# Designing an antibody Fv against an Fe2OG dioxygenase domain-containing protein

Target, an Fe2OG dioxygenase domain-containing protein from Verrucomicrobiota: MEELLEGMDRHGWATMPGCVGDEDSRRLRRECQDACDLGAFHQAGVGRGDGTAVRAEIRSDRVLWLQPGEEAVEQAIYLAKLELVRLALNRRFFLGLFDFEGHFAIYPEGGFYKPHLDRHSGTTARVVTVILYLNPDWQAGDGGELKLWTNSGEQSGDFELIEPRMGTIVCFMAGEFWHEVLPATKERMSITGWFRQR

Starting Fv, with heavy (H:) and light (L:) chains each numbered sequentially: VH: QVQLQQSDAELVKPGASVKISCKASGYDFVDDLMHWAKQKPEQGLEWIGYIYPRIGKTKYNEKFKGKATLTADKSSSTAYMQLNSLTSEDSAVYFCKRIKDDHWGQGTTLTVSS VL: DIQMTQSPASLSVSVGETVTITCRASENINGNLAWYQQKQGKSPQLLVYAASNLEDGVPSRFSGSGSGTQYSLKINSLQSEDFGSYYCQHYLKSPFTFGGGTRLEIK

Folding the sequences together gives this model.
């Protein structure tokens, strides 16, 4: 918790390897995989509301939106952890974070997401992006890195490459940091979501 | 603005090797996979494999393991495919393609003739 | 490996007709399917991705459909520029196999 708050204070972004333990992460991954096998996932879109469209040339993941109150125990445990994060961010930074929306995301082999900001004209309520990675045994060289440009508002210059290793949480200000998912060389799973303001 | 420029057609003898190039421009070469495909005359497309240039990691269709070797030169933004021990079955048009956008190279015709 | 069975192998049709091309995957590919058009002597061009989404600039007379293992490309009111070859390809996991192709010829 304190490492996350310190990174958010210093840079507006933070990474927390091993933030969710292996057992909980594997149970979430199994839930994600089971839902995918049952056909519950949809191709991800870009935009919002009636302007949402599937653009595989922009992103190629499939998603399943989390439904509060119908989640499995592991999902509920993760959401409870996120509630603590929301309260801590509000207390430290006065962000007015009201709720959380999120989804499982699965990128197939070769899957990617071109550079974007998470807060745009169709998603102006998104303040903080929070990602949990669910990929065991991810090696250097497997691709699928989150490329996060660390100069606020710029899609150029300095960047971090963050491997999508199981149990890692990444947080960043949704309106400030351009980012992309580089092509993965194997299936890549995550829970991606946003703390929102009213 | 994205371009994939492949090397010229090749006429080679059986048993030789050839190295086909694919020079990329208009995007960050190390941030995308480069795929290769084979197309024999009047036949379908076959997926050969890909390379991730940032790290040199490759994946091959099992059919082409030992036949094809994929490499990349990050400094020149160029991907290469070497084909070994050529036979008439290797005569085809070979394409490179990036995954993020629907951009294909123009194709390189390889003719293996005795 | 996932096998893609495309049919028919060829069609001879007239301008204005409606054409349907099918692809069957040997296992569930979860809508990870693309359709390509290829004119003679040219590189393939993407028509449809994610089974049913038209690539920008593709005429609305083209449509893709299907799920699981069964997929189709439909061309309504065929135009003279639509003649050529068509390929499906799955992109779920490597190898990213293509269907055998369909040659669409003017009658």
């Amino acid at each position: 918790m304190e490492e996350l708050l310190e990174g958010m204070d210093r840079h507006g972004w933070a990474t927390m390897p091993g933030c969710v333990g292996d057992e909980d992460s594997r149970r979430l991954r199994r839930e994600c995989q089971d839902a995918c096998d049952l056909g519950a996932f949809h191709q991800a879109g870009v935009g919002r509301g009636d302007g949402t469209a599937v653009r595989a040339e922009i992103r190629s993941d499939r998603v399943l939106w989390l439904q509060p109150g119908e989640e499995a125990v592991e999902q509920a445990i993760y959401l409870a952890k996120l509630e603590l994060v929301r309260l801590a961010l509000n207390r430290r930074f006065f962000l007015g974070l009201f709720d959380f929306e999120g989804h499982f995301a699965i990128y197939p082999e070769g899957g990617f997401y071109k550079p974007h900001l998470d807060r745009h004209s169709g998603t102006t309520a998104r303040v903080v992006t929070v990602i949990l990675y669910l990929n065991p045994d991810w090696q250097a060289g497997d691709g699928g890195e989150l490329k996060l440009w660390t100069n606020s508002g710029e899609q150029s210059g300095d960047f971090e490459l963050i491997e999508p290793r199981m149990g890692t949480i990444v947080c960043f200000m949704a309106g400030e940091f351009w980012h992309e998912v580089l092509p993965a060389t194997k299936e890549r799973m995550s829970i991606t979501g946003w703390f929102r303001q009213r | 603005q994205v371009q994939l420029q492949q090397s010229d057609a090749e006429l080679v003898k059986p048993g030789a090797s050839v190295k086909i190039s694919c020079k990329a421009s208009g995007y960050d070469f190390v941030d995308d996979l480069m795929h290769w495909a084979k197309q024999k005359p009047e036949q379908g497309l076959e997926w050969i494999g890909y390379i991730y240039p940032r790290i040199g990691k490759t994946k091959y269709n099992e059919k082409f393991k030992g036949k094809a070797t994929l490499t990349a030169d990050k400094s020149s933004s160029t991907a290469y495919m070497q084909l070994n021990s050529l036979t008439s079955e290797d005569s085809a048009v070979y394409f490179c393609k990036r995954i993020k956008d629907d951009h294909w190279g123009q194709g390189t015709t390889l003719t293996v003739s005795s | 490996d996932i096998q893609m069975t495309q049919s028919p192998a060829s069609l001879s049709v007239s301008v204005g007709e409606t054409v349907t091309i099918t692809c069957r995957a040997s296992e569930n590919i979860n809508g990870n399917l693309a359709w390509y058009q290829q004119k003679q002597g040219k590189s393939p061009q993407l028509l449809v991705y994610a089974a049913s989404n038209l690539e920008d600039g593709v005429p609305s007379r083209f449509s893709g459909s299907g799920s699981g293992t069964q997929y189709s490309l439909k061309i309504n009111s065929l135009q003279s520029e639509d003649f050529g070859s068509y390929y499906c390809q799955h992109y779920l996991k490597s190898p990213f196999t293509f269907g055998g192709g369909t040659r669409l010829e003017i009658k």

All structures and outcomes here are computed, and no experiment has confirmed the score behind them.

## Step 1

What happens when H:Ile55, in CDR-H2, changes to Tyr?

Result: Computed binding goes up, and this becomes the current lead. Tyrosine keeps isoleucine's packing against target Gly141 and adds a hydrogen bond to Glu145. H:Tyr52 gives up its own bond to Glu145 and settles against Pro183 and Thr185, so the gain may come from both rings.

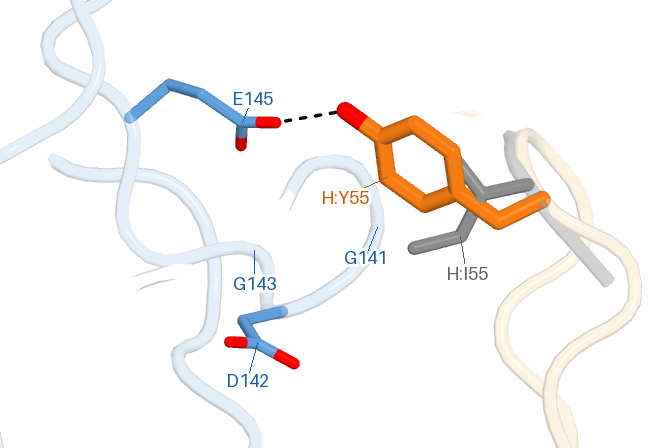
H:Ile55 to Tyr near target Gly141 and Glu145, with the old side chain gray, the new one orange and target residues blue. Throughout, dashed lines are the polar contacts of just the one model drawn; a bond that most other predictions lack is treated as absent in the text.

## Step 2

How does L:Phe96 to Ser, in CDR-L3, fare?

Result: It is far inferior by the score and is dropped. Phenylalanine rests against target Glu109, while the serine variant cannot be placed reliably on the target. The ring probably provides support that a small polar group cannot.

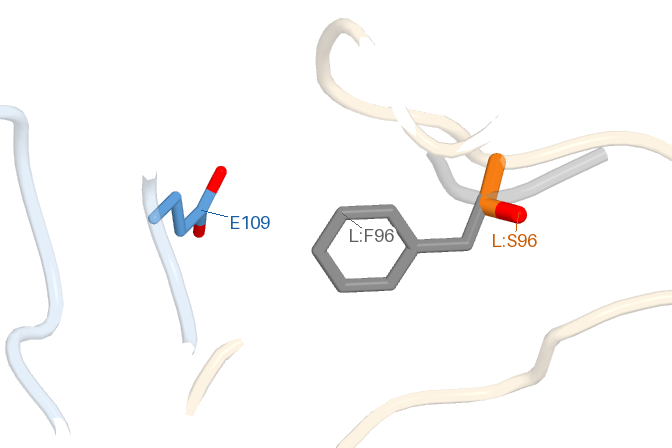
L:Phe96 to Ser beside target Glu109, with the variant overlaid on the earlier pose.

## Step 3

Does H:Asp32 to Glu, in CDR-H1, matter?

Result: Computed binding hardly moves, so aspartate stays. Either acid only grazes target Pro183, and the longer one finds no new partner.

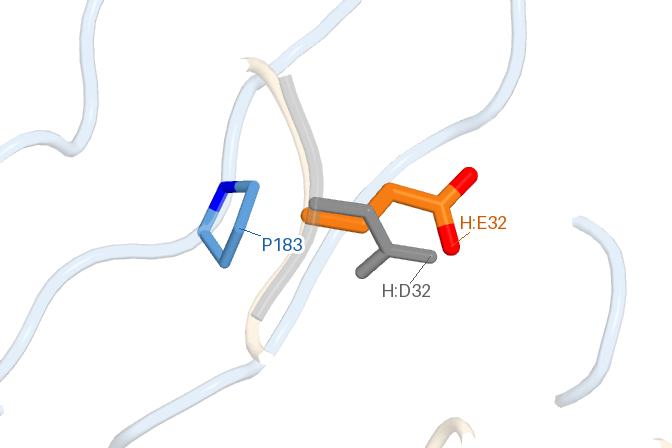
H:Asp32 to Glu near target Pro183.

## Step 4

What does H:Lys100 to Leu do in CDR-H3?

Result: The substitution is expected to help and joins the current lead. Lysine lies against target Phe112 and Pro183, forms a salt bridge with Glu180 and bonds through its backbone to Lys114. Leucine simply packs against Ala56 and Phe112. Since the design improves without the salt bridge, an uncharged residue may suit this aromatic surface better.

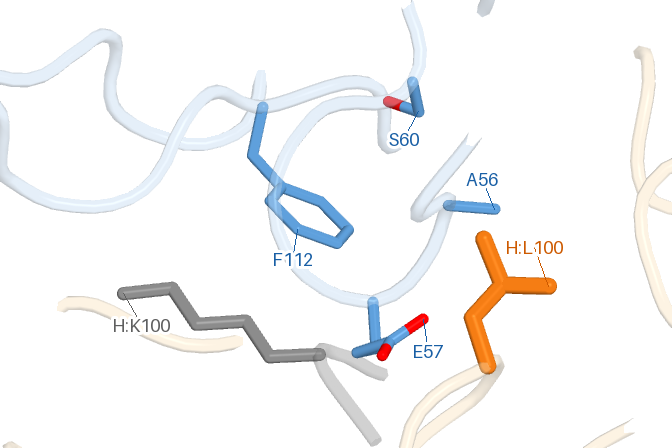
H:Lys100 to Leu among target Ala56, Glu57, Ser60 and Phe112, with the old binder overlaid on the new pose.

## Step 5

What about H:Ile99 to Asn, also in CDR-H3?

Result: The score is about level, and isoleucine remains. In the current lead it has no consistent contact with the target. Asparagine hydrogen-bonds to the Gly110 backbone, but perhaps that only replaces a bond to water.

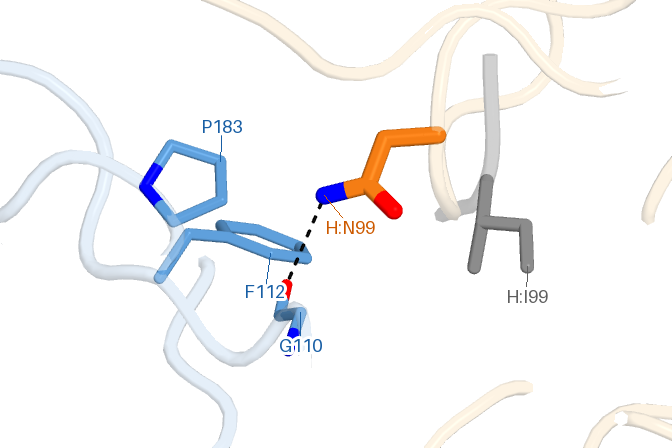
H:Ile99 to Asn near target Gly110, Phe112 and Pro183, with the old binder overlaid on the new pose.

## Step 6

How does CDR-H2 respond to H:Lys57 to Trp?

Result: Computed binding goes down, so lysine is kept. It makes a salt bridge with target Asp142 and a hydrogen bond to Thr185. Tryptophan spreads over Ala140 through Gly143 and Thr185 but makes neither bond, and H:Asp28 loses its salt bridge with Lys147. Broader packing seems a poor exchange for these polar pairings.

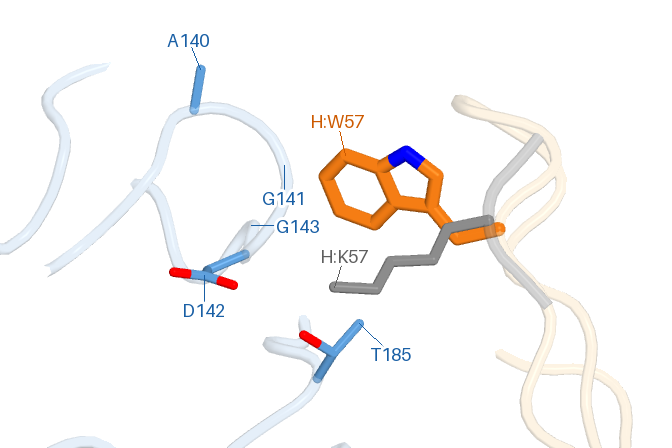
H:Lys57 to Trp against target Ala140 through Gly143 and Thr185.

## Step 7

What follows from L:Ser94 to Thr, in CDR-L3?

Result: This is expected to hurt badly and is discarded. Serine hydrogen-bonds to target Glu109 through both backbone and side chain, whereas threonine retains only the backbone bond. H:Tyr50 also stops packing against Glu109. The added methyl group may crowd a closely fitted site.

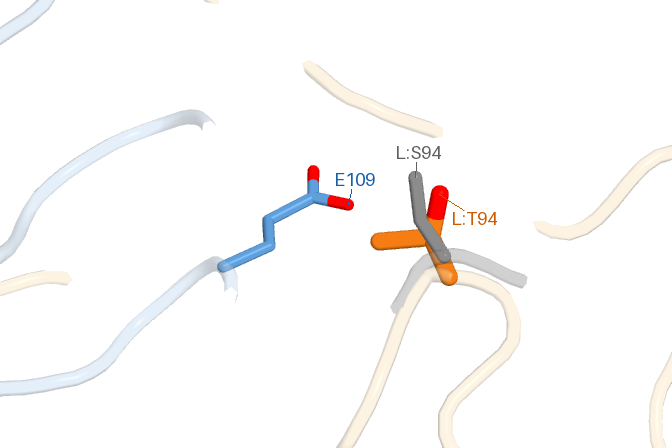
L:Ser94 to Thr beside target Glu109.

## Step 8

Does L:Asn30 to His, in CDR-L1, shift the prediction?

Result: There is no clear change, and asparagine stays. Both residues lie against target Arg62. The backbone hydrogen bond to Arg62 disappears while L:Asn32 gains a bond to Gln43, possibly an even trade.

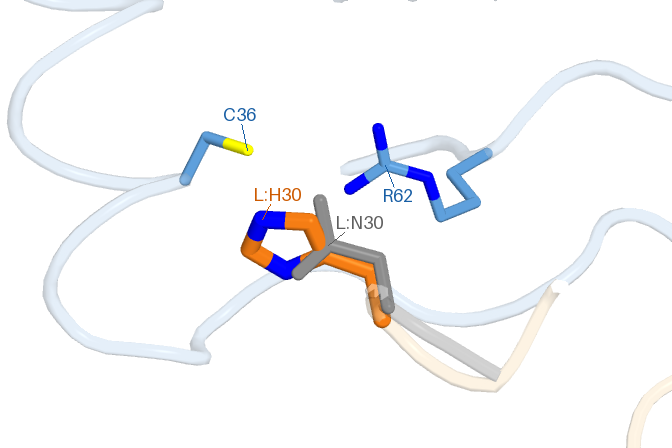
L:Asn30 to His near target Cys36 and Arg62.

## Step 9

What if H:Leu100, in CDR-H3, changes to Ala?

Result: The two are comparable by the score, so leucine carries on. Alanine still touches target Phe112, though it no longer reaches Ala56. This suggests that the gain in step 4 owes more to removing lysine than to leucine's bulk.

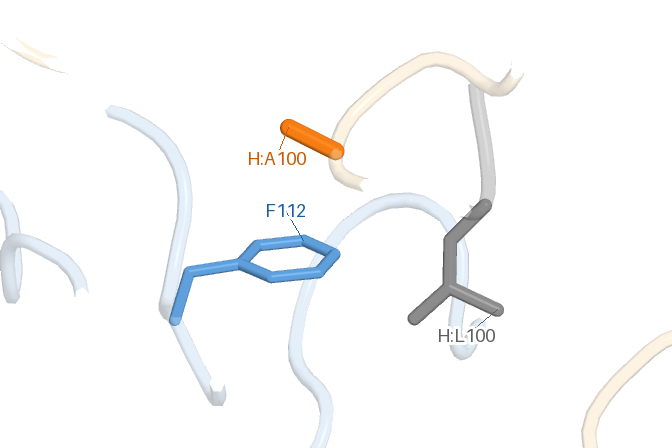
H:Leu100 to Ala beside target Phe112, with the old binder overlaid on the new pose.

## Step 10

What is the effect of H:Arg54 to Lys, in CDR-H2?

Result: Computed binding holds steady, and the current lead is unchanged. Arginine packs on target Leu161 but sits near the similarly charged Lys147. Lysine only brushes Glu145, Leu161 and Leu182. Lost packing and reduced repulsion may cancel.

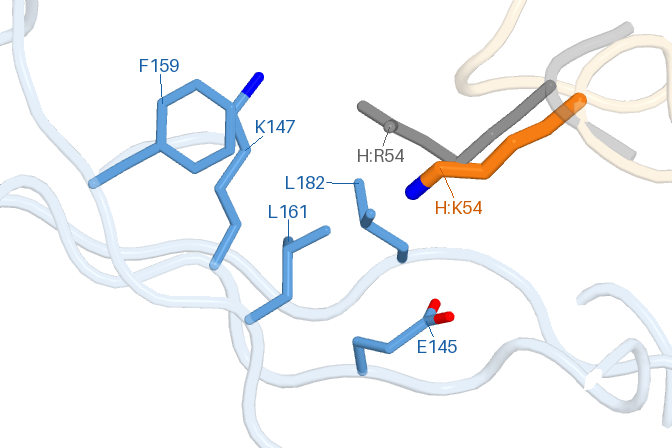
H:Arg54 to Lys near target Glu145, Lys147, Leu161 and Leu182.

## Step 11

How does H:Asp31 to Phe play out in CDR-H1?

Result: It is expected to make little difference and is not adopted. Aspartate forms a salt bridge with target Lys147 and touches Leu182. Phenylalanine instead nestles against Phe159, Leu161 and Leu182, while H:Arg54 pairs with Glu145. This mixed surface appears to accept either charge pairing or hydrophobic packing.

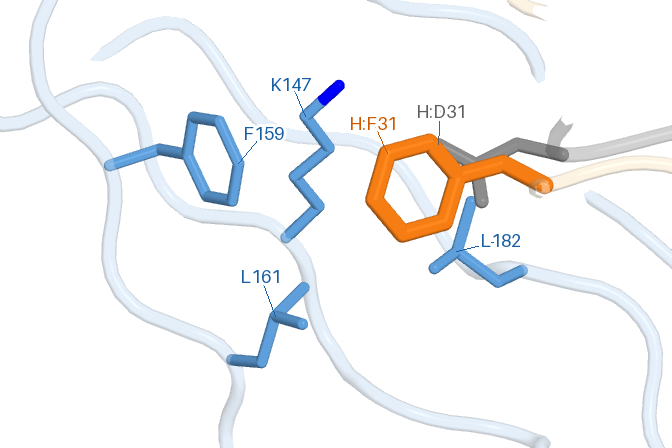
H:Asp31 to Phe among target Lys147, Phe159, Leu161 and Leu182.

## Step 12

Back in CDR-L3, what does L:Ser94 to Asp do?

Result: The variant is inferior by the score, so serine remains. Aspartate keeps the backbone bond to target Glu109 but puts a negative charge beside it. Like threonine, it loses the side-chain hydrogen bond, which points to that bond as serine's advantage.

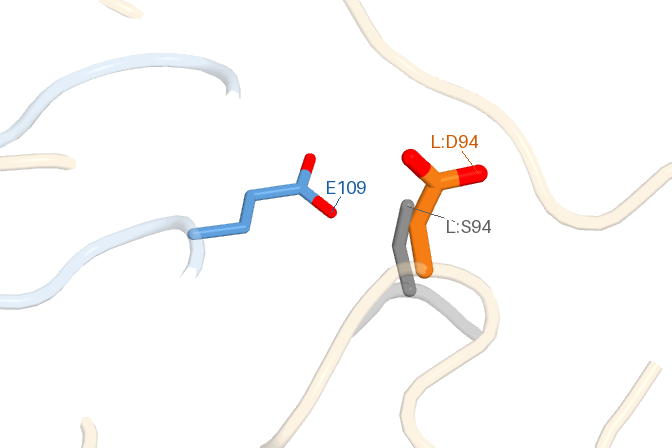
L:Ser94 to Asp beside target Glu109.

## Step 13

What comes of H:Tyr52 to Glu, in CDR-H2?

Result: The change is expected to hurt and is left behind. Tyrosine covers target Gly143, Pro183 and Thr185 and hydrogen-bonds to the Pro183 backbone. Glutamate merely skims Thr185, probably because it lacks both the flat ring and a hydrogen-bond donor.

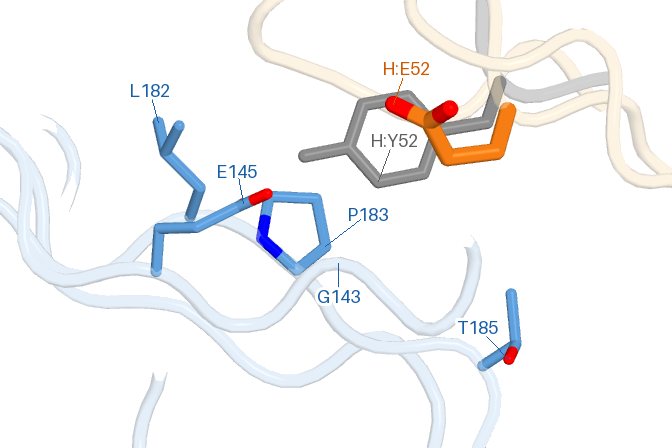
H:Tyr52 to Glu near target Gly143, Glu145, Pro183 and Thr185.

## Step 14

And H:Tyr50 to Asn, in the same loop?

Result: Computed binding goes down sharply, and tyrosine stays. It both packs against target Glu109 and hydrogen-bonds to it, while asparagine makes no lasting contact. Asparagine can donate hydrogen bonds too, but is probably too short to do so here.

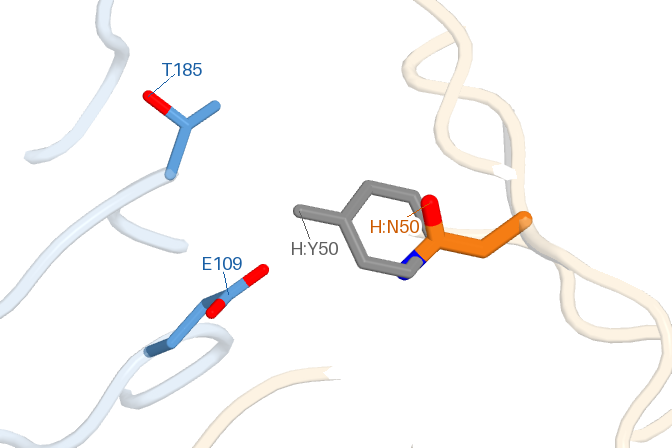
H:Tyr50 to Asn near target Glu109 and Thr185.

## Step 15

How does H:Tyr55 to Val, in CDR-H2, compare?

Result: Valine is much inferior by the score and is not kept. It touches target Gly141 but loses tyrosine's packing and hydrogen bond with Glu145. H:Tyr52 switches back from the Pro183 backbone to Glu145, much as with the original isoleucine. Position 55 seems to need tyrosine's reach and hydroxyl.

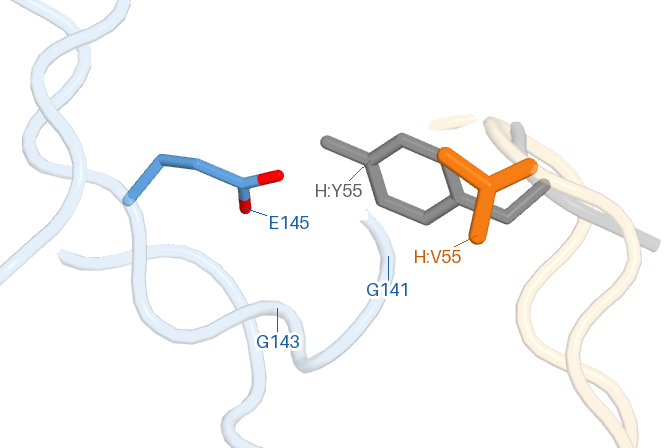
H:Tyr55 to Val near target Gly141, Gly143 and Glu145.

## Step 16

What happens with L:Asn32 to Tyr, in CDR-L1?

Result: The variant is superior by the score and becomes the current lead. Asparagine scarcely reaches target Pro108. Tyrosine packs against Ser60, Arg62 and Pro108 and hydrogen-bonds to the Ser60 backbone. Filling this space apparently outweighs the loss of L:Asn30's backbone bond to Arg62.

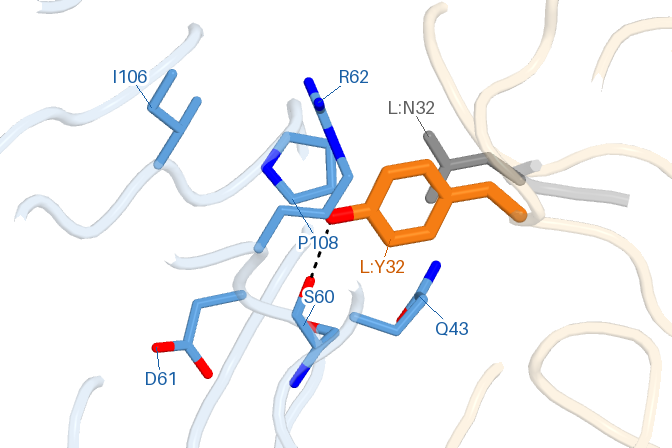
L:Asn32 to Tyr among target Gln43, Ser60, Arg62 and Pro108.

## What this target wants from a binder

The best design combines H:Ile55 to Tyr, H:Lys100 to Leu and L:Asn32 to Tyr. It is far superior to the start by the score, and its interface is predicted with confidence.

Final sequence: VH: QVQLQQSDAELVKPGASVKISCKASGYDFVDDLMHWAKQKPEQGLEWIGYIYPRYGKTKYNEKFKGKATLTADKSSSTAYMQLNSLTSEDSAVYFCKRILDDHWGQGTTLTVSS VL: DIQMTQSPASLSVSVGETVTITCRASENINGYLAWYQQKQGKSPQLLVYAASNLEDGVPSRFSGSGSGTQYSLKINSLQSEDFGSYYCQHYLKSPFTFGGGTRLEIK

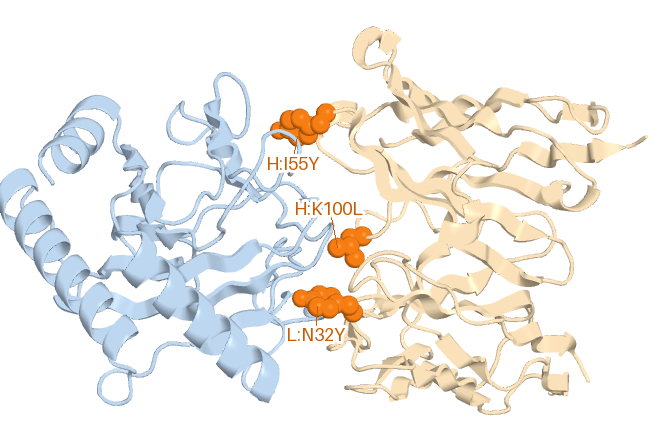
The final complex, with the target pale blue, the binder pale orange and side chains that differ from the start as orange spheres.

The predictions favor a close fit around target Glu109, with hydroxyls from H:Tyr50 and L:Ser94 and the ring of L:Phe96. H:Lys59 also forms a salt bridge there, though it is never varied. Shrinking either aromatic residue or replacing the serine with threonine carries a large predicted cost, and an acid at L:94 is also disfavored.

Along the target's loops, the predictions favor tyrosines that both pack and hydrogen-bond: H:Tyr52 at Pro183, H:Tyr55 at Glu145 and L:Tyr32 at Ser60. They prefer a positive H:Lys57 opposite Asp142 to a bulky ring, and a nonpolar residue at H:100 against Phe112 to lysine. H:31, H:32, H:54, H:99 and L:30 tolerate the substitutions tried, with no clear predicted gain.